Designing a nanobody against a DUF459 domain-containing protein

The surface our nanobody covers is a patchwork of helices, loops and a little strand, where hydrophobic side chains lie among acidic and basic ones. It belongs to a DUF459 domain-containing protein from unclassified Alphaproteobacteria. All the structures and outcomes we discuss are computed, and none is measured at the bench.

The target sequence: MLVRFAVFLWWVAVLPGSSLAQEVANRTTIVVFGDSQAAGLARGLQRILIEDQRYRVLNRTHAGAALVHAESEWLKPIQNFVANEKADFAVAMFGANDRLELKDPPGTNLRFRTDEWREAYAARIDQLLKPMIDAGLKVIWCGNPIARSGTYSADMSYINDIYAAEAAKFGAQFVPLWTAVADQEGHYAAFGKDRDGITQRMRADDGIHFTAPGYELIAEKVLELVPASPTNMP

The starting nanobody: QVQLVESGGGLVQPGGSLRLSCVDSRSLISIYITNWYRQAPGKERELVAALKRKGKTEYADSVKGRFTISRDNAKNTVYLQMRDLKPEDTAVYYCNLKLRPGSPDGPWGQGTQVTVSS

The predicted pose of the binder on its target:
């Protein structure tokens, strides 16, 4: 206890003019954008990194977020972030709410999974990626995981192919999550081994979301792409 | 592509102390289970110490009470503090990172030699 208090006081005494807000701002920052799945991922990242003060995680997610919605709902929050805040990594996870028609700029409703839908959807991904890349963020784009419904999973796989293609165009990293959370045969499983090798419930009752241990597996995949402290980078 | 670098080995007399260091410039060590192994000539590599998540530690019976594993996240470094060294501790010491208890043991660095003799 005395040693920890001495170290803590030494920290405060040695950093004149530093504030807690400035020390937090100097940490490697990972911002998370997306829907409720992304919110779970953000909390998983925060739990894994809780004892590593070199890093902080910003949750900029919104339940129900979807790239098929109006531009002001999905693009403006990211534009506002890059204009007013700083981060080193951006983690994007969308798609869970995107099995819908989308309305193009002239107002035409495009049916899900048509060629026209795919082209319009890819353009929205590009509009989202460009401001983040231009701001110097290292972007990690997460694929959707397998879900209990075979039809839902097929639609997520379709969308994931679009994510992988657009991420590659912009030098962002696409992170496939399917095999990280499927069973050994590649199927949906509600139970599986957590990060400590203990079998427990990994998926929520809805067959789409995860429990906290499940989101920690996803967060782990993301963190494999995050290098050690910026002071250890070239 | 893992870049594990062990250091801090050397020649010491029985009863002496050494602190080994392991640095990885690519991997964020705080998300891994971190381990120290050793391999004496003609013997199999054996687990010496493990630092698990939430600060849980495990030690081989032969080193319990003499060796301490620790981690400094700010330096992205794992340490093995060795005290009361004995000739049977003579070995090449390796650090290792695992995401899960069942993960494969590699890749390995070159290790650092510890030699205990009078």
């Amino acid at each position: 206890m005395l040693v920890r208090f001495a170290v803590f006081l030494w920290w405060v005494a040695v950093l004149p003019g530093s504030s807690l807000a400035q020390e937090v701002a100097n940490r490697t920052t990972i911002v998370v954008f997306g829907d409720s799945q992304a919110a779970g991922l953000a909390r998983g990242l925060q739990r894994i990194l809780i004892e590593d003060q070199r890093y902080r995680v910003l949750n900029r997610t919104h339940a129900g977020a979807a790239l098929v919605h109006a531009e002001s709902e999905w693009l403006k929050p990211i534009q506002n972030f890059v204009a007013n805040e700083k981060a080193d990594f951006a983690v994007a996870m969308f798609g869970a709410n995107d099995r819908l028609e989308l309305k193009d700029p002239p107002g035409t409703n495009l049916r899900f999974r048509t060629d026209e839908w795919r082209e319009a959807y890819a353009a929205r991904i590009d509009q989202l990626l460009k401001p983040m890349i231009d701001a110097g963020l290292k972007v990690i784009w997460c694929g959707n995981p397998i879900a209990r419904s075979g039809t839902y999973s097929a639609d997520m796989s379709y969308i994931n192919d679009i994510y992988a293609a657009e991420a590659a165009k912009f030098g962002a990293q696409f992170v496939p999550l399917w095999t990280a959370v499927a069973d050994q045969e590649g199927h949906y499983a509600a139970f599986g081994k957590d990060r400590d090798g203990i079998t427990q419930r990994m998926r929520a009752d809805d067959g789409i979301h995860f429990t906290a241990p499940g989101y920690e597996l996803i967060a782990e995949k993301v963190l494999e792409l995050v290098p050690a402290s910026p002071t250890n980078m070239p | 592509q893992v870049q594990l670098v062990e250091s801090g080995g050397g020649l010491v007399q029985p009863g002496g102390s050494l602190r080994l260091s392991c640095v990885d410039s690519r991997s964020l060590i705080s998300i891994y289970i971190t381990n120290w192994y050793r391999q004496a000539p003609g013997k199999e590599r054996e687990l010496v110490a493990a630092l698990k998540r939430k600060g849980k530690t495990e030690y081989a019976d032969s080193v319990k009470g003499r060796f301490t594993i620790s981690r400094d996240n700010a330096k992205n470094t794992v340490y093995l503090q060795m005290r009361d060294l004995k000739p049977e501790d003579t070995a090449v010491y390796y650090c290792n990172l695992k995401l899960r208890p069942g993960s494969p043991d590699g890749p390995w660095g070159q290790g650092t030699q510890v030699t205990v003799s009078s």

Residues are numbered sequentially along each chain, without an antibody numbering scheme. The binder's CDR1 lies against target Ile48, Asp52, Tyr55, Leu223 and Ala228. Its CDR2 meets target Arg195, Asp196 and Glu220, while CDR3 covers Asp196, Glu220 and Glu224. Every replacement is made in the binder, and each variant is compared with the reference, the best design so far.

1. Does the Leu28Arg variant lose predicted affinity for the target? Yes, a great deal. Binder Leu28, in CDR1, rests against target Tyr55. With arginine there, the model cannot place the binder reliably, so we have no new contacts to read. A long, positive side chain may be unwelcome so near target Arg54.

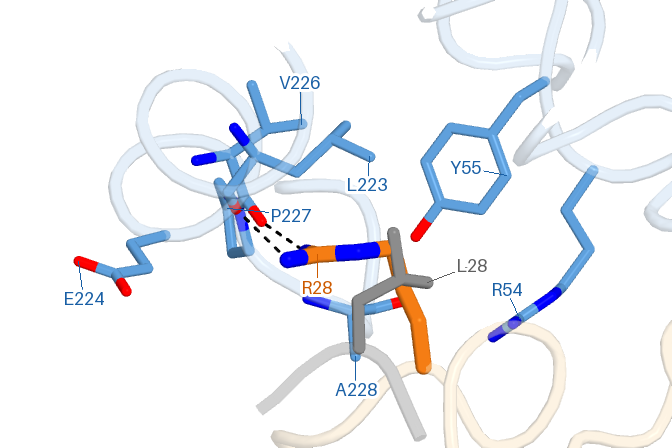
Leu28Arg near target Arg54, Tyr55 and Leu223, with the old side chain in gray, the new one in orange and target residues in blue. Here and below, any dashes link polar atoms that lie close in one sampled model; the text follows the consensus of the predictions, so the two can differ.

2. If we introduce Ser27Arg, should we expect the binder to improve? Yes, a large improvement is expected. Yet serine and arginine alike only graze target Ala228 from this CDR1 position. Elsewhere, binder Arg100 comes to lie against target Arg195, but the contacts do not explain so large a gain. Arg27 joins the reference.

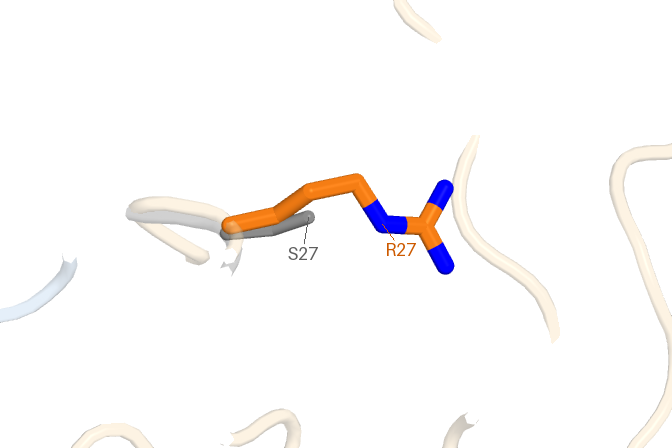
Ser27Arg, with no target residue close enough to be drawn.

3. Is Arg53His a predicted upgrade over the reference? Yes, it is an upgrade. Binder Arg53, in CDR2, forms salt bridges with target Asp196 and Glu220, but it also presses against the like-charged target Arg195 and hydrogen-bonds to its backbone. Histidine gives up the salt bridges while still touching and hydrogen-bonding to Arg195. As histidine is mostly neutral, relief from repulsion may outweigh the lost attraction. We carry His53 forward.

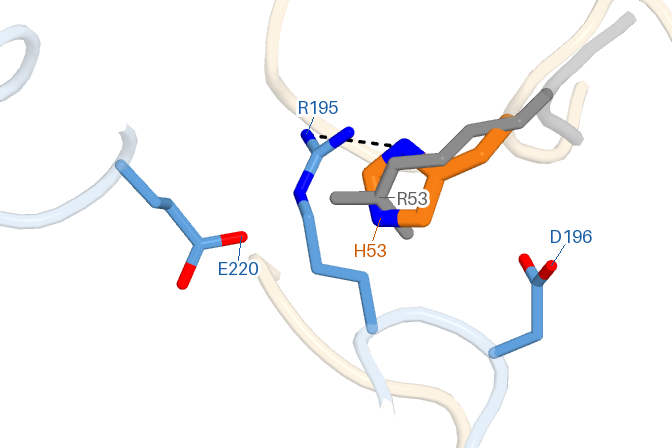
Arg53His beside target Arg195, Asp196 and Glu220.

4. Does Leu99His cost affinity in the model? Yes, the predicted loss is large. Binder Leu99, in CDR3, lies across target Glu220 and Glu224, and the histidine variant yields no dependable bound structure. Glutamates have nonpolar stems beneath their charged tips, and these may suit leucine better than a rigid, polar ring.

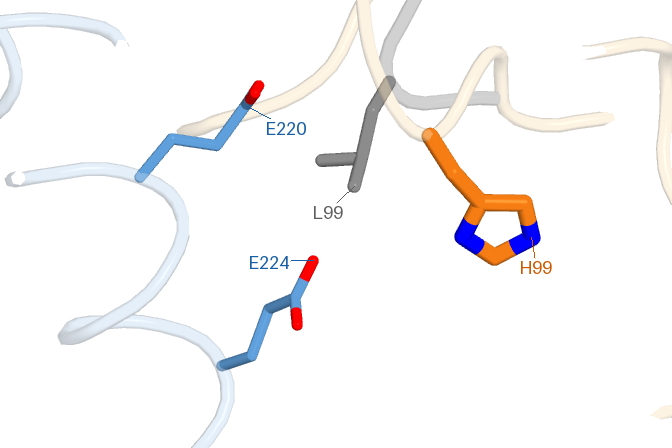
Leu99His beside target Glu220 and Glu224.

5. With Arg26Trp+Leu28Asn, should we expect improvement? Yes, the pair is predicted to bind better. Binder Arg26 offers only a backbone hydrogen bond to target Ala228. Tryptophan keeps it and spreads its rings over target Glu224, Leu225 and Pro227. Binder Asn28 stays against target Tyr55, as leucine did, and adds hydrogen bonds to Asp52, Arg54 and Tyr55. Meanwhile, binder Arg100 leaves target Arg195 and settles against Glu220. Either replacement could be helping, and we cannot divide the credit. Both enter the reference.

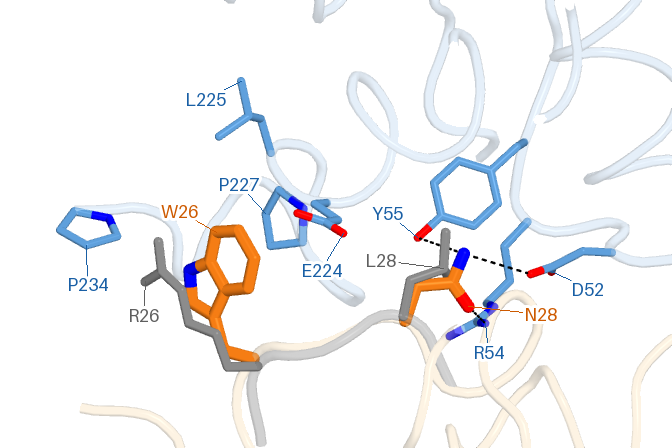
Arg26Trp+Leu28Asn among target Asp52, Arg54, Tyr55, Glu224, Leu225 and Pro227.

6. Is Ser30Lys an upgrade for predicted binding? No, it is a steep downgrade. Binder Ser30, in CDR1, sits against target Asp52 and hydrogen-bonds to it. Lysine might seem a natural partner for aspartate, but no salt bridge forms. It still touches Asp52, yet reaches on to target Leu49 and bonds to the backbone of Ile50 instead. Binder Asn28 also loses its bond to Asp52, and Trp26 slips off target Glu224 and Leu225. The longer side chain seems to unsettle the loop.

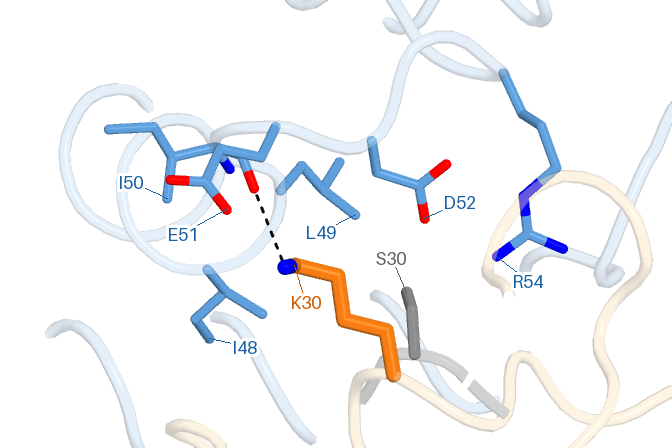
Ser30Lys near target Leu49, Ile50 and Asp52.

7. Does the Trp26Phe+Asn28Gln variant lose modelled affinity? Yes, it falls sharply. Binder Phe26 keeps target Pro227 and the backbone bond to Ala228, but no longer covers Glu224 or Leu225. Binder Gln28, one carbon longer than asparagine, touches target Tyr55 and Ala228 and trades the bonds to Asp52, Arg54 and Tyr55 for bonds to the backbone of Leu223 and Val226. Even conservative replacements can rearrange contacts, though we cannot say which one costs more.

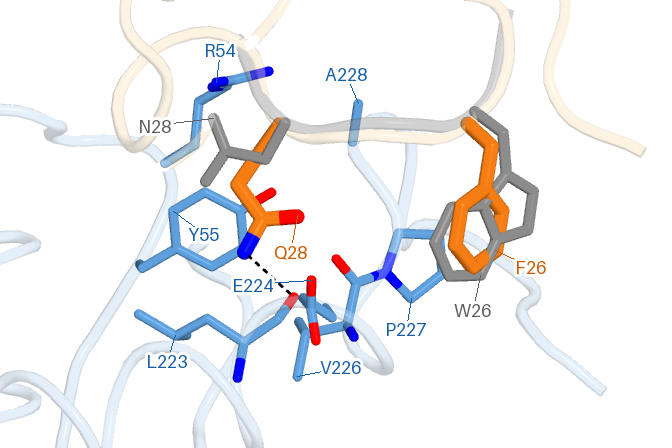
Trp26Phe+Asn28Gln near target Tyr55, Leu223, Glu224, Val226, Pro227 and Ala228.

8. Should we expect Leu99Tyr to improve the binder? No, expect a large decline. Like leucine, tyrosine lies on target Glu220 and Glu224, and it adds a hydrogen bond to Glu224. Next door, however, binder Arg100 loses its close fit against Glu220 and moves toward target Arg195. Taken with the histidine result, this suggests that a ring fits poorly here.

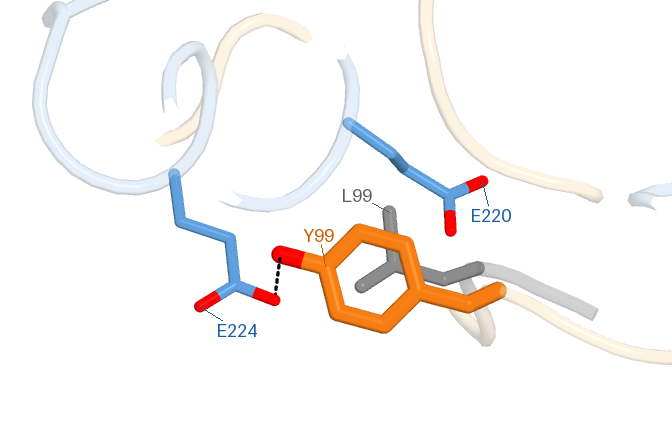
Leu99Tyr against target Glu220 and Glu224.

9. Does the model rate Ser30Asp an upgrade on the reference? No, it is a major downgrade. Serine's hydrogen bond to target Asp52 gives way to two negative charges side by side, and binder Asn28 loses its bond to Asp52 too. Repulsion probably contributes, but since lysine also fares badly, charge cannot be the whole story.

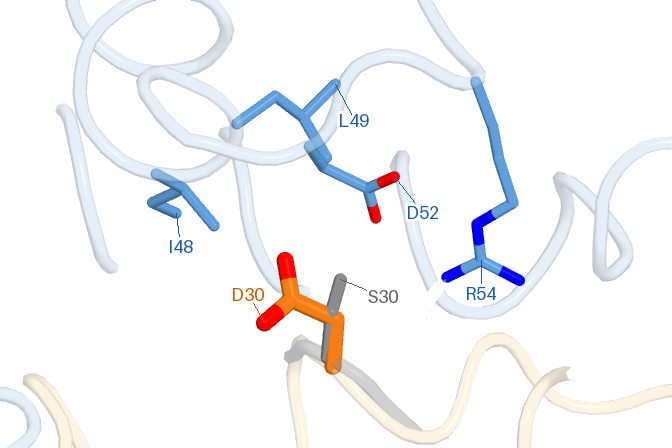
Ser30Asp near target Leu49, Asp52 and Arg54.

10. Is Ser30Leu predicted to lose affinity? Yes, and heavily. Leucine touches target Leu49 and Asp52 but has no hydroxyl to offer. Binder Asn28 again lets go of Asp52, Ile31 leaves target Ile48, and framework Asn73 loses its bond to the backbone of target Glu51. Positive, negative and nonpolar replacements all break the same bonds to Asp52, which suggests that serine's small size and hydroxyl hold this corner together.

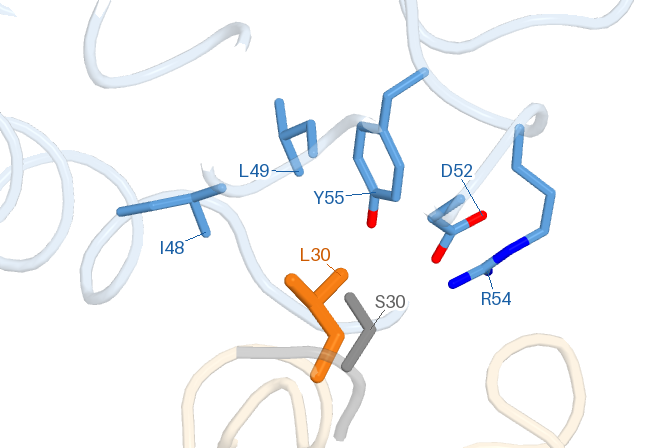
Ser30Leu near target Ile48, Leu49 and Asp52.

11. If we introduce Asn28Tyr+Ser30Arg, is improvement expected? No, expect a severe decline. Binder Asn28 and Ser30 both hydrogen-bond to target Asp52, and with both replaced, the model finds no trustworthy docking arrangement. Two bulky residues may crowd this site, but we cannot separate their effects.

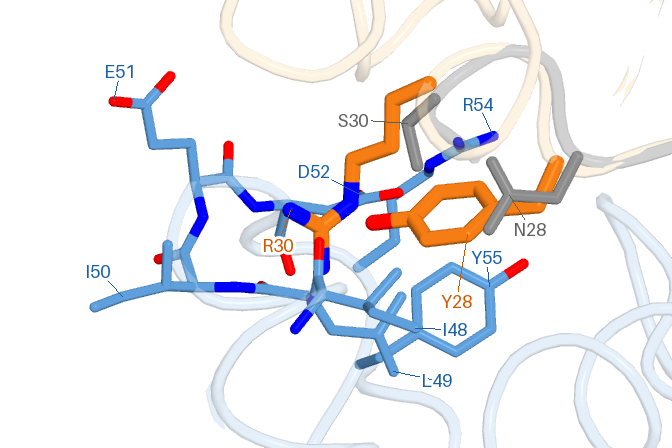
Asn28Tyr+Ser30Arg laid onto the earlier design's pose, near target Asp52, Arg54 and Tyr55.

12. Is Ile31Tyr a predicted step up? No, it is a long step down. Binder Ile31, in CDR1, nestles against target Ile48 and Leu223, and its backbone hydrogen-bonds to target Arg195. Tyrosine keeps all this, adds target Leu49 and bonds to the backbone of Leu223 and Val226. But binder Trp26 loses target Glu224 and Leu225, and framework Asn76 loses Ala228. The ring apparently makes its contacts at the expense of other binder residues.

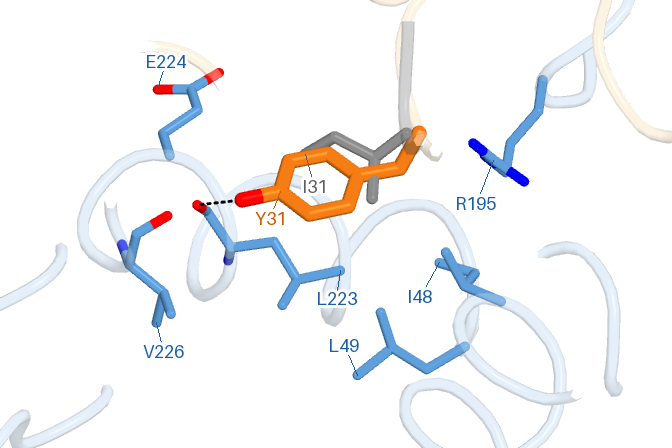
Ile31Tyr among target Ile48, Leu49, Arg195, Leu223 and Val226.

13. Does Arg100Tyr weaken predicted binding? Yes, greatly. Binder Arg100, in CDR3, lies along target Glu220 and forms a salt bridge with it. Tyrosine does neither and merely brushes target Arg195, while binder Ser30 loses its snug fit against target Asp52. The charge pair probably helps anchor CDR3.

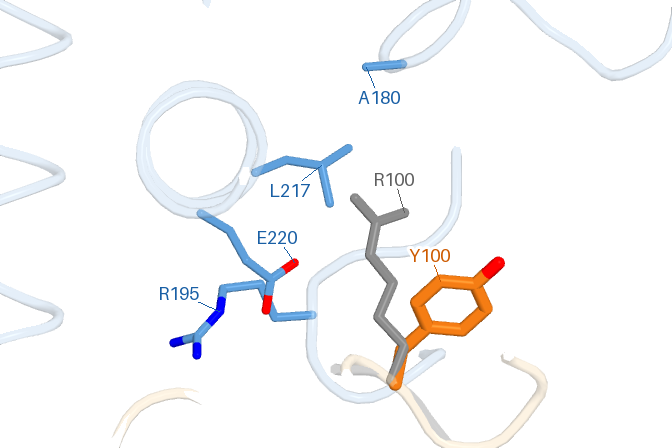
Arg100Tyr near target Arg195, Leu217 and Glu220.

14. Should we expect Ile31Phe to bind better? No, a large decline is expected. Phenylalanine touches target Leu49, Tyr55 and Leu223, but gives up isoleucine's contact with Ile48 and its backbone bond to Arg195. Binder Asn28 and Ser30 loosen their hold on target Asp52, and Asn73 loses its bond to Glu51. Hydrophobicity alone seems insufficient when the shape differs.

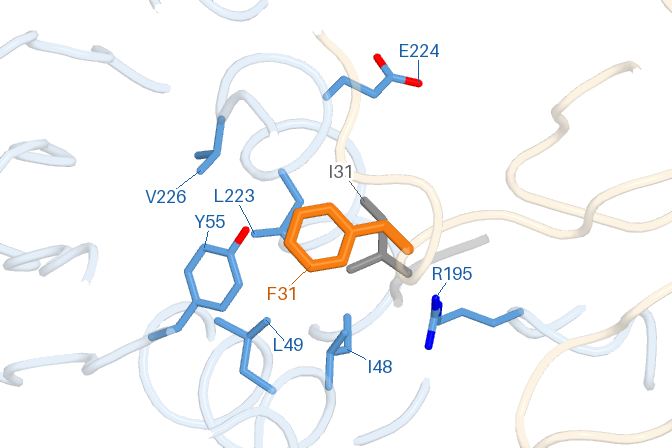
Ile31Phe among target Ile48, Leu49, Tyr55, Arg195 and Leu223.

15. Is Ile31Gln an upgrade in the predictions? No, it is a marked downgrade. Glutamine keeps target Leu223 and the backbone bond to Arg195 but loses Ile48. Binder Trp26 leaves target Glu224 and Leu225 and touches Met233. With both rings and a flexible polar chain faring poorly, the site appears to prefer isoleucine's compact, nonpolar shape.

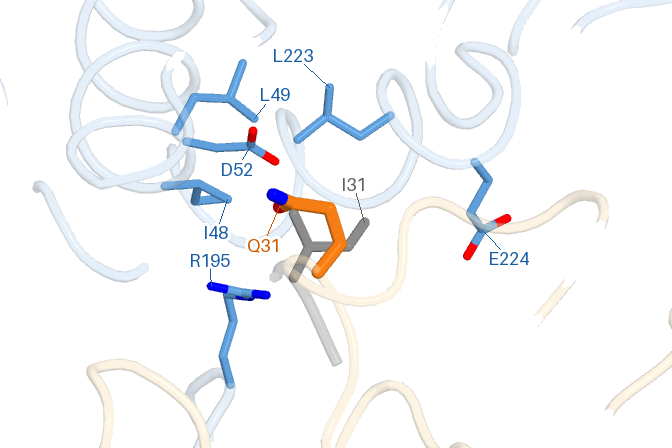
Ile31Gln near target Ile48, Arg195 and Leu223.

16. Does the Arg100Glu variant lose computed affinity? Yes, much of it. Reversing the charge removes the salt bridge and contact with target Glu220, leaving glutamate only skimming Arg195. New contacts from binder Ser25 and Trp26 to target Asn232 do not compensate. As with tyrosine, the missing partner for Glu220 is the likely cause.

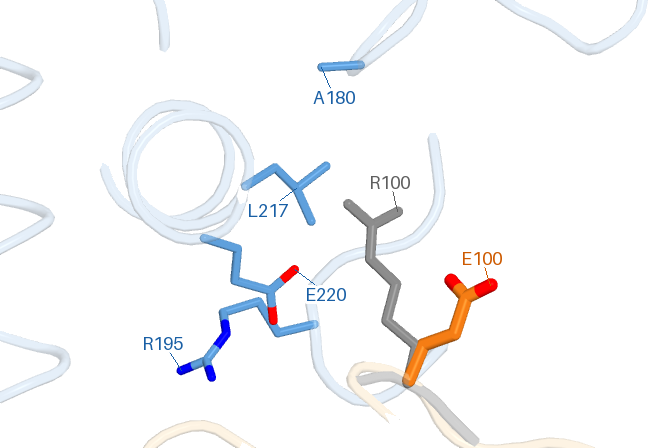
Arg100Glu near target Arg195, Leu217 and Glu220.

The best design is therefore variant 5, carrying Arg26Trp+Ser27Arg+Leu28Asn+Arg53His. It is predicted to bind far better than the starting nanobody, and its interface is modelled with confidence.

Its sequence: QVQLVESGGGLVQPGGSLRLSCVDSWRNISIYITNWYRQAPGKERELVAALKHKGKTEYADSVKGRFTISRDNAKNTVYLQMRDLKPEDTAVYYCNLKLRPGSPDGPWGQGTQVTVSS

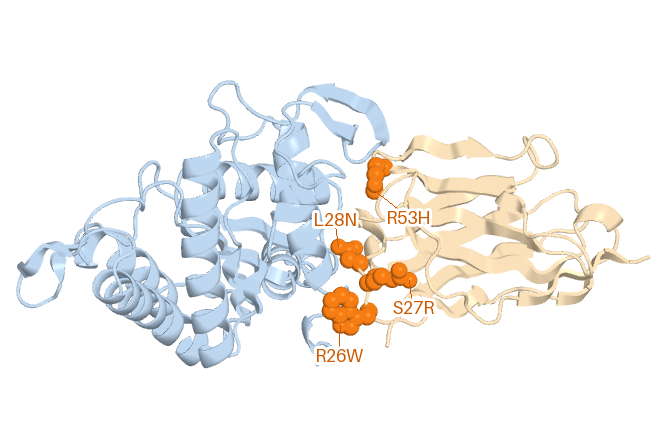
The whole final complex, with the target in pale blue, the binder in pale orange and the side chains that differ from the start as orange spheres.

What, then, does this target want? In CDR1, the predictions favor broad Trp26 over target Glu224, Leu225 and Pro227, together with short, polar Asn28 bonding to target Asp52, Arg54 and Tyr55. They favor small Ser30 beside target Asp52, and aliphatic Ile31 against target Ile48 and Leu223. Binder Arg27 is strongly favored too, for reasons the contacts leave unclear.

In CDR2, they prefer histidine to arginine at binder position 53, beside target Arg195. In CDR3, they favor aliphatic Leu99 across target Glu220 and Glu224, and positive Arg100 paired with Glu220. Binder Lys54 and Pro101 meet target Asp196, and framework Asn73 and Asn76 bond to the loop bearing target Glu51 and Arg54, though none of these binder positions is varied here.

The predictions argue against arginine at binder position 28, larger or charged residues at 30, rings or glutamine at 31, rings at 99, and losing the positive charge at 100. They also warn against trusting a new contact that costs existing ones elsewhere.